Mutating a nanobody against a bacterial deaminase-reductase domain protein

The target is a bifunctional deaminase-reductase C-terminal domain-containing protein from Gammaproteobacteria.

Target sequence: MFGLGKQRLSLSTKECELIDNQISEVLHNVMARLISGDFLVAGGTSVLIKKYEIDSRPLIISICDDGVVDIAGQEKNVESISSLLRKNQ

Starting nanobody, numbered sequentially along the chain: EVQLVESGGGLVQPGGSLRLSCAASGFTILLAIMAWFRQAPGKEREFVAESIARIYTDYGASVVGRFTMSRDDSKNTVYLQMNSLRAEDTAVYYCAAGRLFSDSSGFEYWGQGTLVTVSS

Predicted starting complex, target first:
Amino acid sequence: MFGLGKQRLSLSTKECELIDNQISEVLHNVMARLISGDFLVAGGTSVLIKKYEIDSRPLIISICDDGVVDIAGQEKNVESISSLLRKNQ
Amino acid sequence: EVQLVESGGGLVQPGGSLRLSCAASGFTILLAIMAWFRQAPGKEREFVAESIARIYTDYGASVVGRFTMSRDDSKNTVYLQMNSLRAEDTAVYYCAAGRLFSDSSGFEYWGQGTLVTVSS
């Protein structure tokens, strides 16, 4: 319930649009559904954040403008998606 | 220096309502995971609500449907609207914050707490 699983990734590219495309492709292949997104700017930092749904459970993806990715959600989903993203690069 | 200051606690009758506030300073809540927890005497700290930016909000099973968490980014403040209060909601309520890009999955910053007492 509280204490969502969370992992941080650094992918091979640092370009946020390419990162978002890679993540979207992986999530499409596992039947995740994009629910909503937002673009946040604070203190010279920008973040693309999106909420997906997998098996009726939320998965939150954040991409910082330095290319760092955070994945939060049900622990088993975070583990499996993180593994797929690491292999796809 | 990061600070979280809760306010709005008090005494209320069962079925009543209260709104708690948590004013943040030293960081922006826009890039934060914000949460409410509570602790009743002799019990473990219990998750109440959490919010990630403006796109994700979740609630503990004991409060879902009665409590609503919200944000006011311009005031750097989060709120907890508590409706249909019950005696078992009596606790000290804590605001907590974690950073989106922290290596930790926990909450790094905690407020001092505000007491809510629900009694006839």

Nothing here is measured: all structures and effects on binding are model predictions.

Binder E50, in CDR2, only grazes target M1 and L4. With E50L, does predicted binding go up, go down or stay flat?

Result: Down. The leucine just brushes target L4, and binder Y56 loses its packing against that residue. Leucine may disturb its neighbour while adding little of its own. The starting design remains the incumbent.

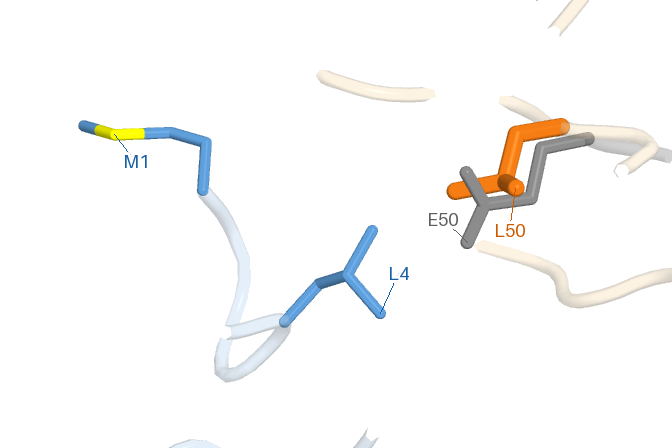
E50L near target M1 and L4, with the old side chain gray, the new one orange and target residues blue. Each close-up shows one of several predicted models, with close polar atoms joined by dashes; the discussion ignores those that don't recur across predictions.

Binder I55, in CDR2, rests against target I49, K50 and K51. Does I55N cost anything in predicted binding?

Result: No cost; it roughly holds. The small, polar asparagine makes no lasting contact, and the nanobody adopts a different pose, which may compensate for the lost packing. The incumbent stays.

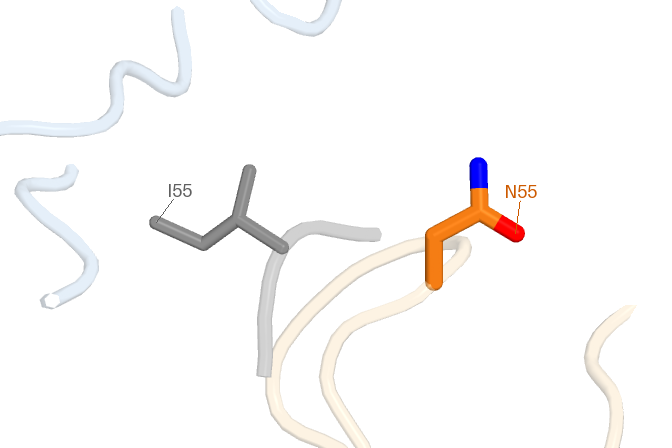
I55N, with no target residue near enough to draw.

Binder L31, in CDR1, nestles among target L40, A42, T45 and V47. Is the prediction for L31T better, worse or a tie?

Result: Worse, by a wide margin, so L31 stays. The model finds no convincing placement for the nanobody. Threonine is shorter and more polar than leucine, and probably cannot cover this largely hydrophobic patch.

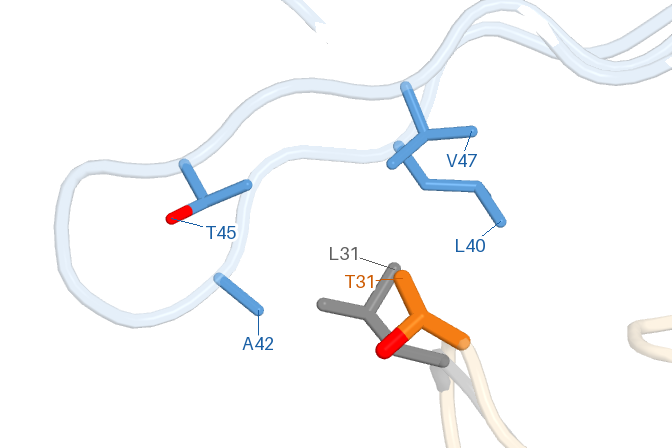
L31T with target L40, A42, T45 and V47.

I55F replaces the binder isoleucine that lies on target I49, K50 and K51. Would you keep it or drop it?

Result: Drop it; predicted binding suffers badly, and no reliable pose emerges. Since asparagine is tolerated here, the likely trouble is a rigid ring too large for the space.

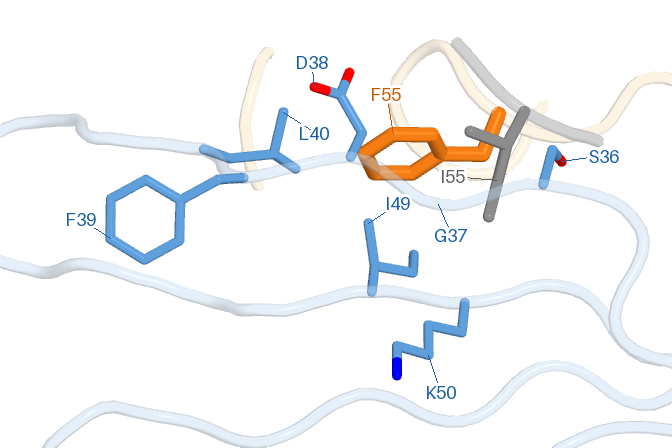
I55F, overlaid on the earlier pose, with target S36 through L40, I49 and K50.

Binder Y56, in CDR2, contacts target L4, K51, P58 and I60. Does Y56H make a weaker binder in the model?

Result: No, a stronger one, and it becomes the incumbent. Histidine gives up target L4 but keeps the other contacts and adds a hydrogen bond to K51, while binder R54 gains packing on target L40. The smaller ring probably places a polar nitrogen well without sacrificing much packing.

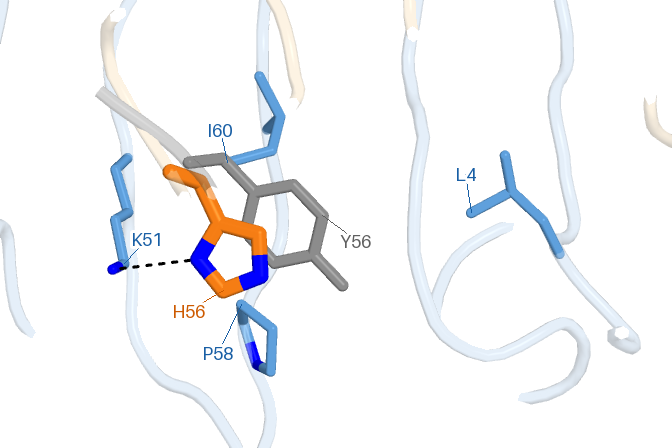
Y56H with target L4, K51, P58 and I60.

Binder I55 now touches target S36, G37, I49, K50, K51 and I60. Would I55D be expected to bind better or worse than the incumbent?

Result: Neither; about the same. Aspartate holds no steady contact, and the pose shifts. Binder L30 picks up target D38, I49 and a backbone hydrogen bond to K51, while binder L31 leaves target L40, A42 and V47. These changes may cancel out. I55 stays.

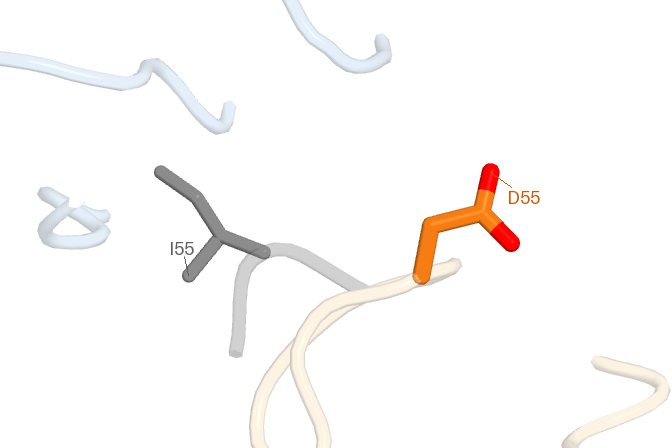
I55D, with no target residue within drawing range.

Binder F101, in CDR3, sits against target V47, S62, C64, V68, V69 and D70, with backbone hydrogen bonds to R8 and D70. Does F101E send predicted binding up, down or nowhere?

Result: Down, steeply, with no trustworthy pose. Glutamate removes the ring and would put a negative charge among mostly uncharged side chains, next to the target's acidic D70. Both probably hurt, and F101 stays.

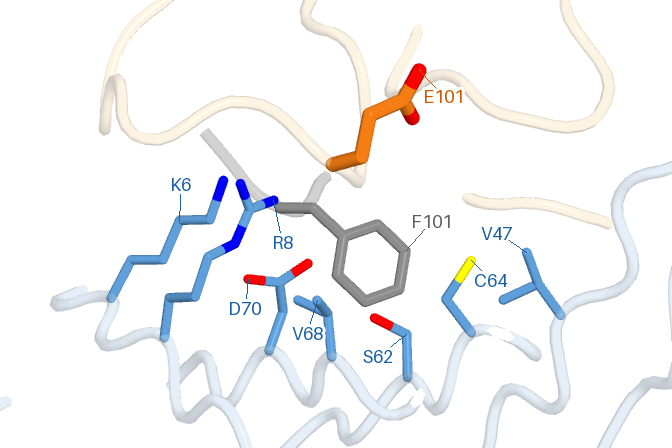
F101E with target K6, R8, V47, S62, C64, V68 and D70.

Binder R54, in CDR2, forms a salt bridge with target D38 and leans on L40. Does R54F cost anything in predicted binding?

Result: Yes, a great deal, and the model cannot place the variant with confidence. Phenylalanine is hydrophobic enough for target L40 but cannot pair with D38, so the lost charge is a likely cause. R54 stays.

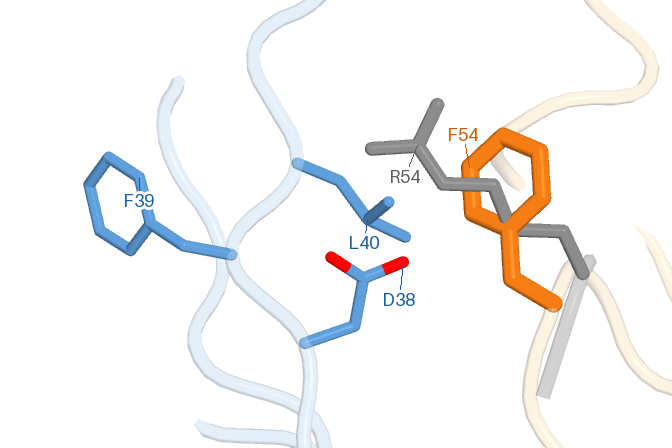
R54F, overlaid on the earlier pose, with target D38, F39 and L40.

I55V shortens the binder side chain lying on target S36, G37, I49 through K51, and I60. Would you tag its prediction better, worse or tie?

Result: Tie. Valine loses target K50 and I60 but gains D38 and a backbone hydrogen bond to S36. Binder A53 replaces R54 on target L40, among other small adjustments. Its similar branched shape seems to serve about as well, and the incumbent stays.

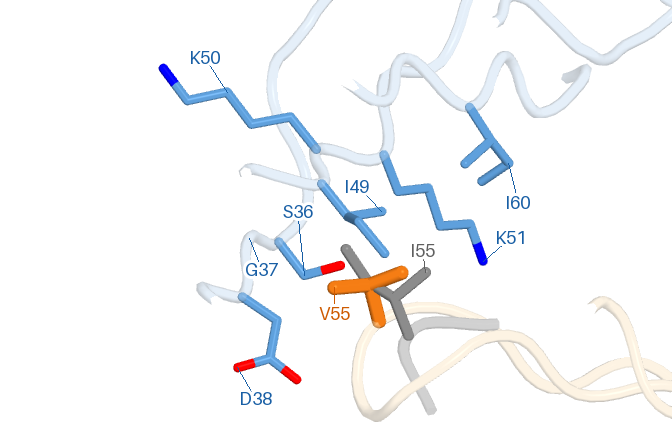
I55V with target S36, G37, D38, I49, K50, K51 and I60.

Binder L30, in CDR1, touches target L40. Would you keep L30I or drop it?

Result: Keep it; predicted binding improves, giving a new incumbent. Isoleucine reaches target A42 as well as L40. Binder L31, I52 and L100 gain contacts with target T45, M1 and I49, respectively, although backbone hydrogen bonds to target K6 and D70 and a contact with K50 disappear. Branching nearer the backbone may fit this hydrophobic strand better.

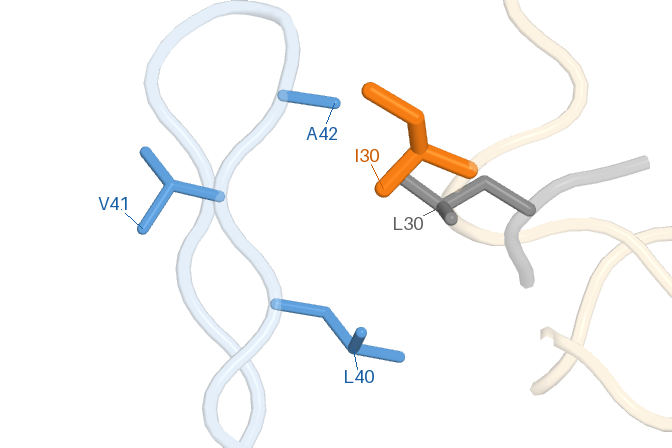
L30I with target L40, V41 and A42.

Binder D103, in CDR3, makes a salt bridge with target R8. Does D103E weaken predicted binding?

Result: No, it is essentially unchanged. The longer glutamate barely meets target R8, which suggests that this bridge contributes little, or that a nearby negative charge is enough. D103 stays.

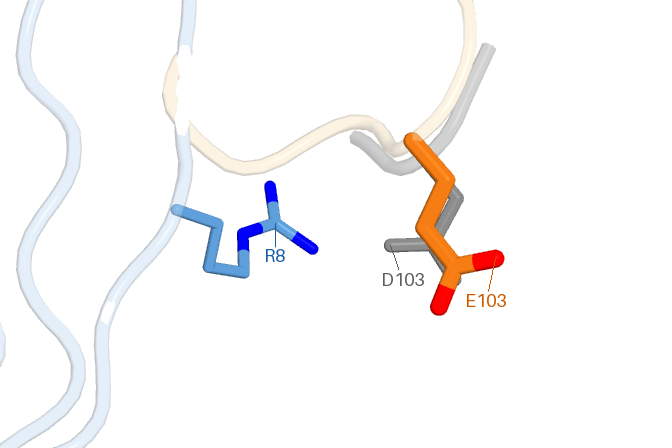
D103E with target R8.

Binder H56 hydrogen-bonds to target K51 and packs against K51, P58 and I60. Would H56Y be expected to bind better or worse than the incumbent?

Result: Worse. Tyrosine regains target L4 and keeps P58 and I60, but loses K51. Binder R54 also loses packing on target D38 and L40. A new backbone hydrogen bond from binder I55 to target K51 apparently cannot make up the difference. This agrees with the earlier swap, and H56 stays.

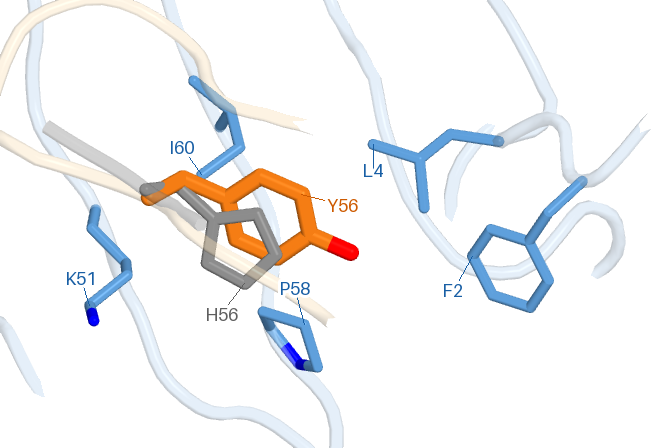
H56Y with target F2, L4, K51, P58 and I60.

Binder F101 currently contacts target V47, S62, C64, V68 and D70, and its backbone bonds to R8. With F101Y, is predicted binding up, down or flat?

Result: Down. Tyrosine keeps the backbone bond but packs only against target V47 and C64. The pocket probably lacks room or a partner for the added hydroxyl. The incumbent stays.

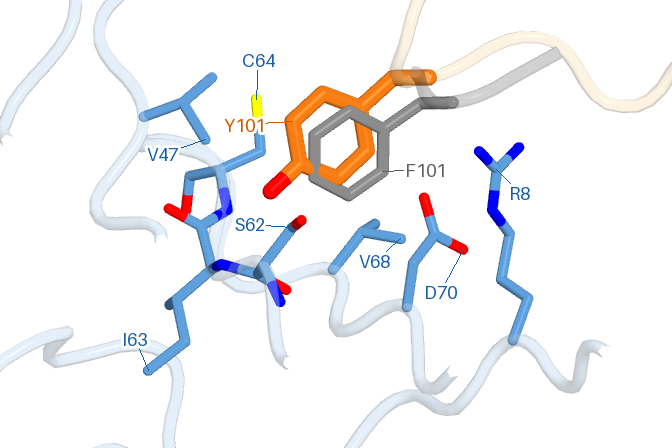
F101Y with target R8, V47, S62, I63, C64, V68 and D70.

Binder F107, in CDR3, has no persistent contact with the target. Does F107D cost anything in predicted binding?

Result: Yes, it falls, so F107 stays. Aspartate makes no steady contact either, while elsewhere target F2 trades binder F47 for I33 and A35. The contacts offer no clear explanation; the ring may help support the CDR3 loop.

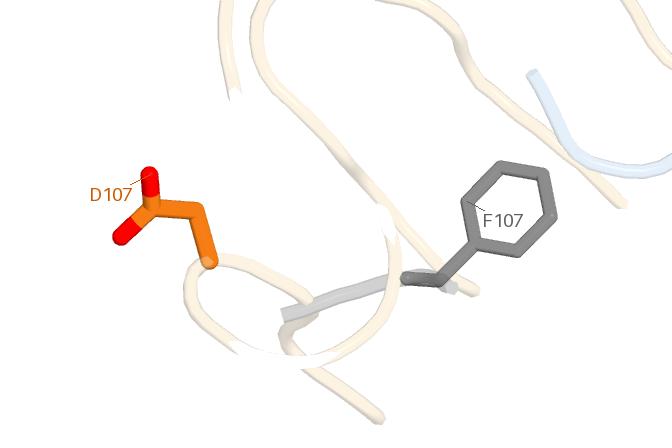
F107D, with no target residue close enough to show.

Binder G98, in CDR3, likewise makes no steady target contact. Is the prediction for G98L better, worse or a tie?

Result: Better, and it becomes the incumbent. Leucine packs against target K6, and binder F101 recovers its backbone hydrogen bond to target D70, although binder I33, F37 and F47 lose contacts with target M1 or F2. Leucine probably fills space along the lysine's hydrocarbon stem, and may also stiffen the loop.

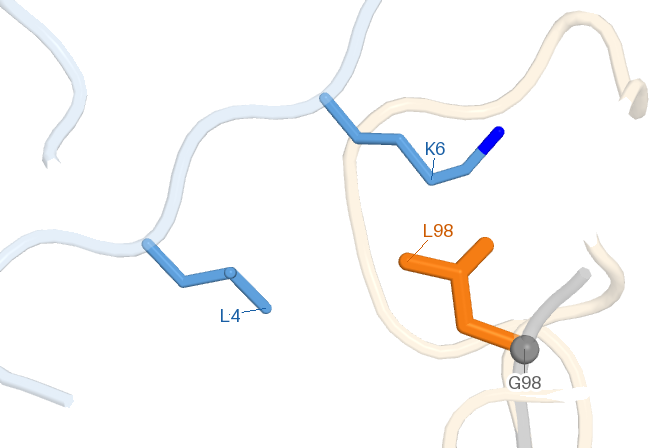
G98L with target L4 and K6.

With L98 in place, binder F101 touches target V47, S62 through C64 and V68 through D70, with backbone bonds to R8 and D70. Would you keep F101Y in this setting or drop it?

Result: Drop it; predicted binding suffers heavily. Tyrosine again retains only target V47, C64 and the bond to R8. The penalty is larger than before, perhaps because phenylalanine now fits more fully and there is more to lose.

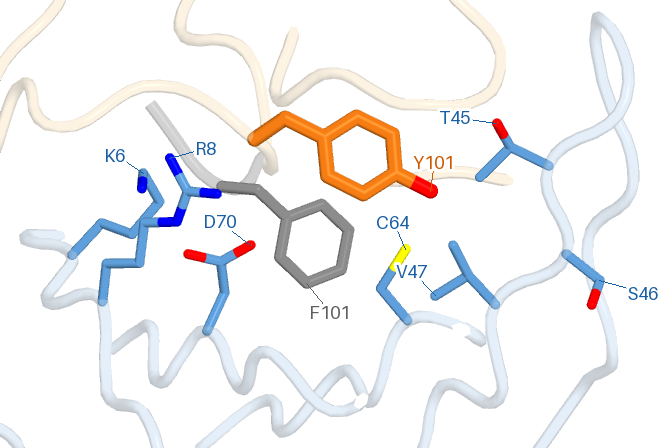
F101Y with target K6, R8, T45, S46, V47, C64 and D70.

Binder I33, in CDR1, only brushes target K6 and A72. Does I33N make a weaker binder in the model?

Result: No, binding is about unchanged. Asparagine just grazes target M1. Binder T28, I30 and F37 gain contacts, while binder L98 leaves target K6 and F101 loses its bond to target D70. The position seems peripheral, with gains and losses offsetting each other. The incumbent stays.

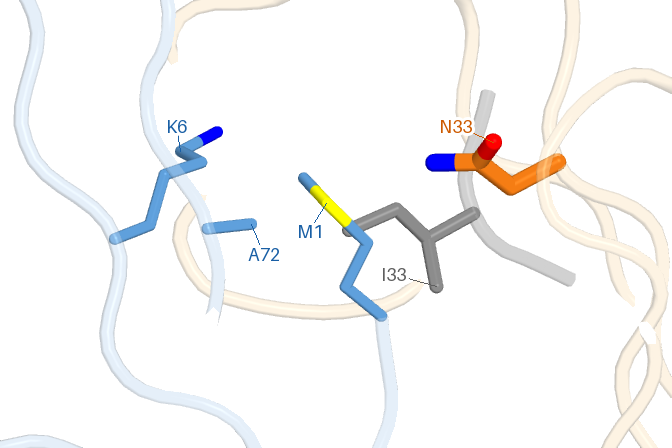
I33N with target M1, K6 and A72.

Which design comes out best overall? It is L30I/Y56H/G98L, predicted to bind far better than the start, with a confidently modelled interface.

Final sequence: EVQLVESGGGLVQPGGSLRLSCAASGFTIILAIMAWFRQAPGKEREFVAESIARIHTDYGASVVGRFTMSRDDSKNTVYLQMNSLRAEDTAVYYCAALRLFSDSSGFEYWGQGTLVTVSS

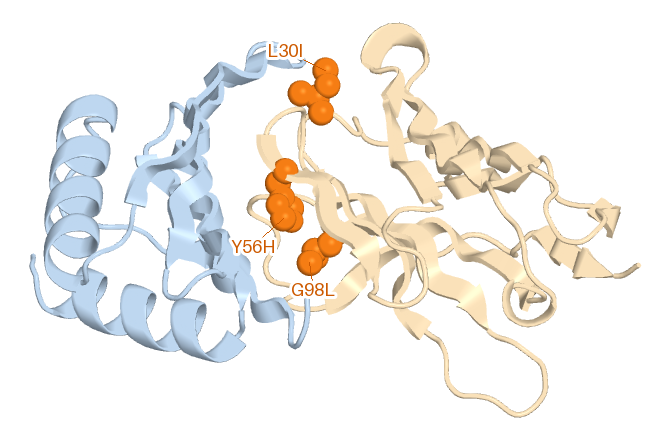
The final complex, with the target pale blue, the binder pale orange and the mutated side chains as orange spheres.

What does this target want from a binder? The predictions favor close hydrophobic packing on its strands, supported by a few polar contacts. Binder F101, L31 and R54 appear to carry the interface: an unsubstituted aromatic ring in the pocket around target V47, C64 and V68, a leucine across target L40, A42, T45 and V47, and a positive charge opposite target D38. The CDR3 backbone adds hydrogen bonds to target K6, R8 and D70.

Around that core, the predictions favor isoleucine at binder position 30 beside target A42, histidine at 56 to bond with target K51, and leucine at 98 against target K6. They also favor retaining binder E50 and F107, which touch target M1 and L4, respectively, in the final model. Binder positions 33 and 103 tolerate the substitutions tried, and 55 accepts smaller side chains, though polar ones move the pose.

The model disfavors a hydroxyl or negative charge at binder position 101, a short polar residue at 31, and an aromatic ring at 54 or 55. Leucine at 50, tyrosine at 56 and aspartate at 107 carry smaller but clear predicted penalties.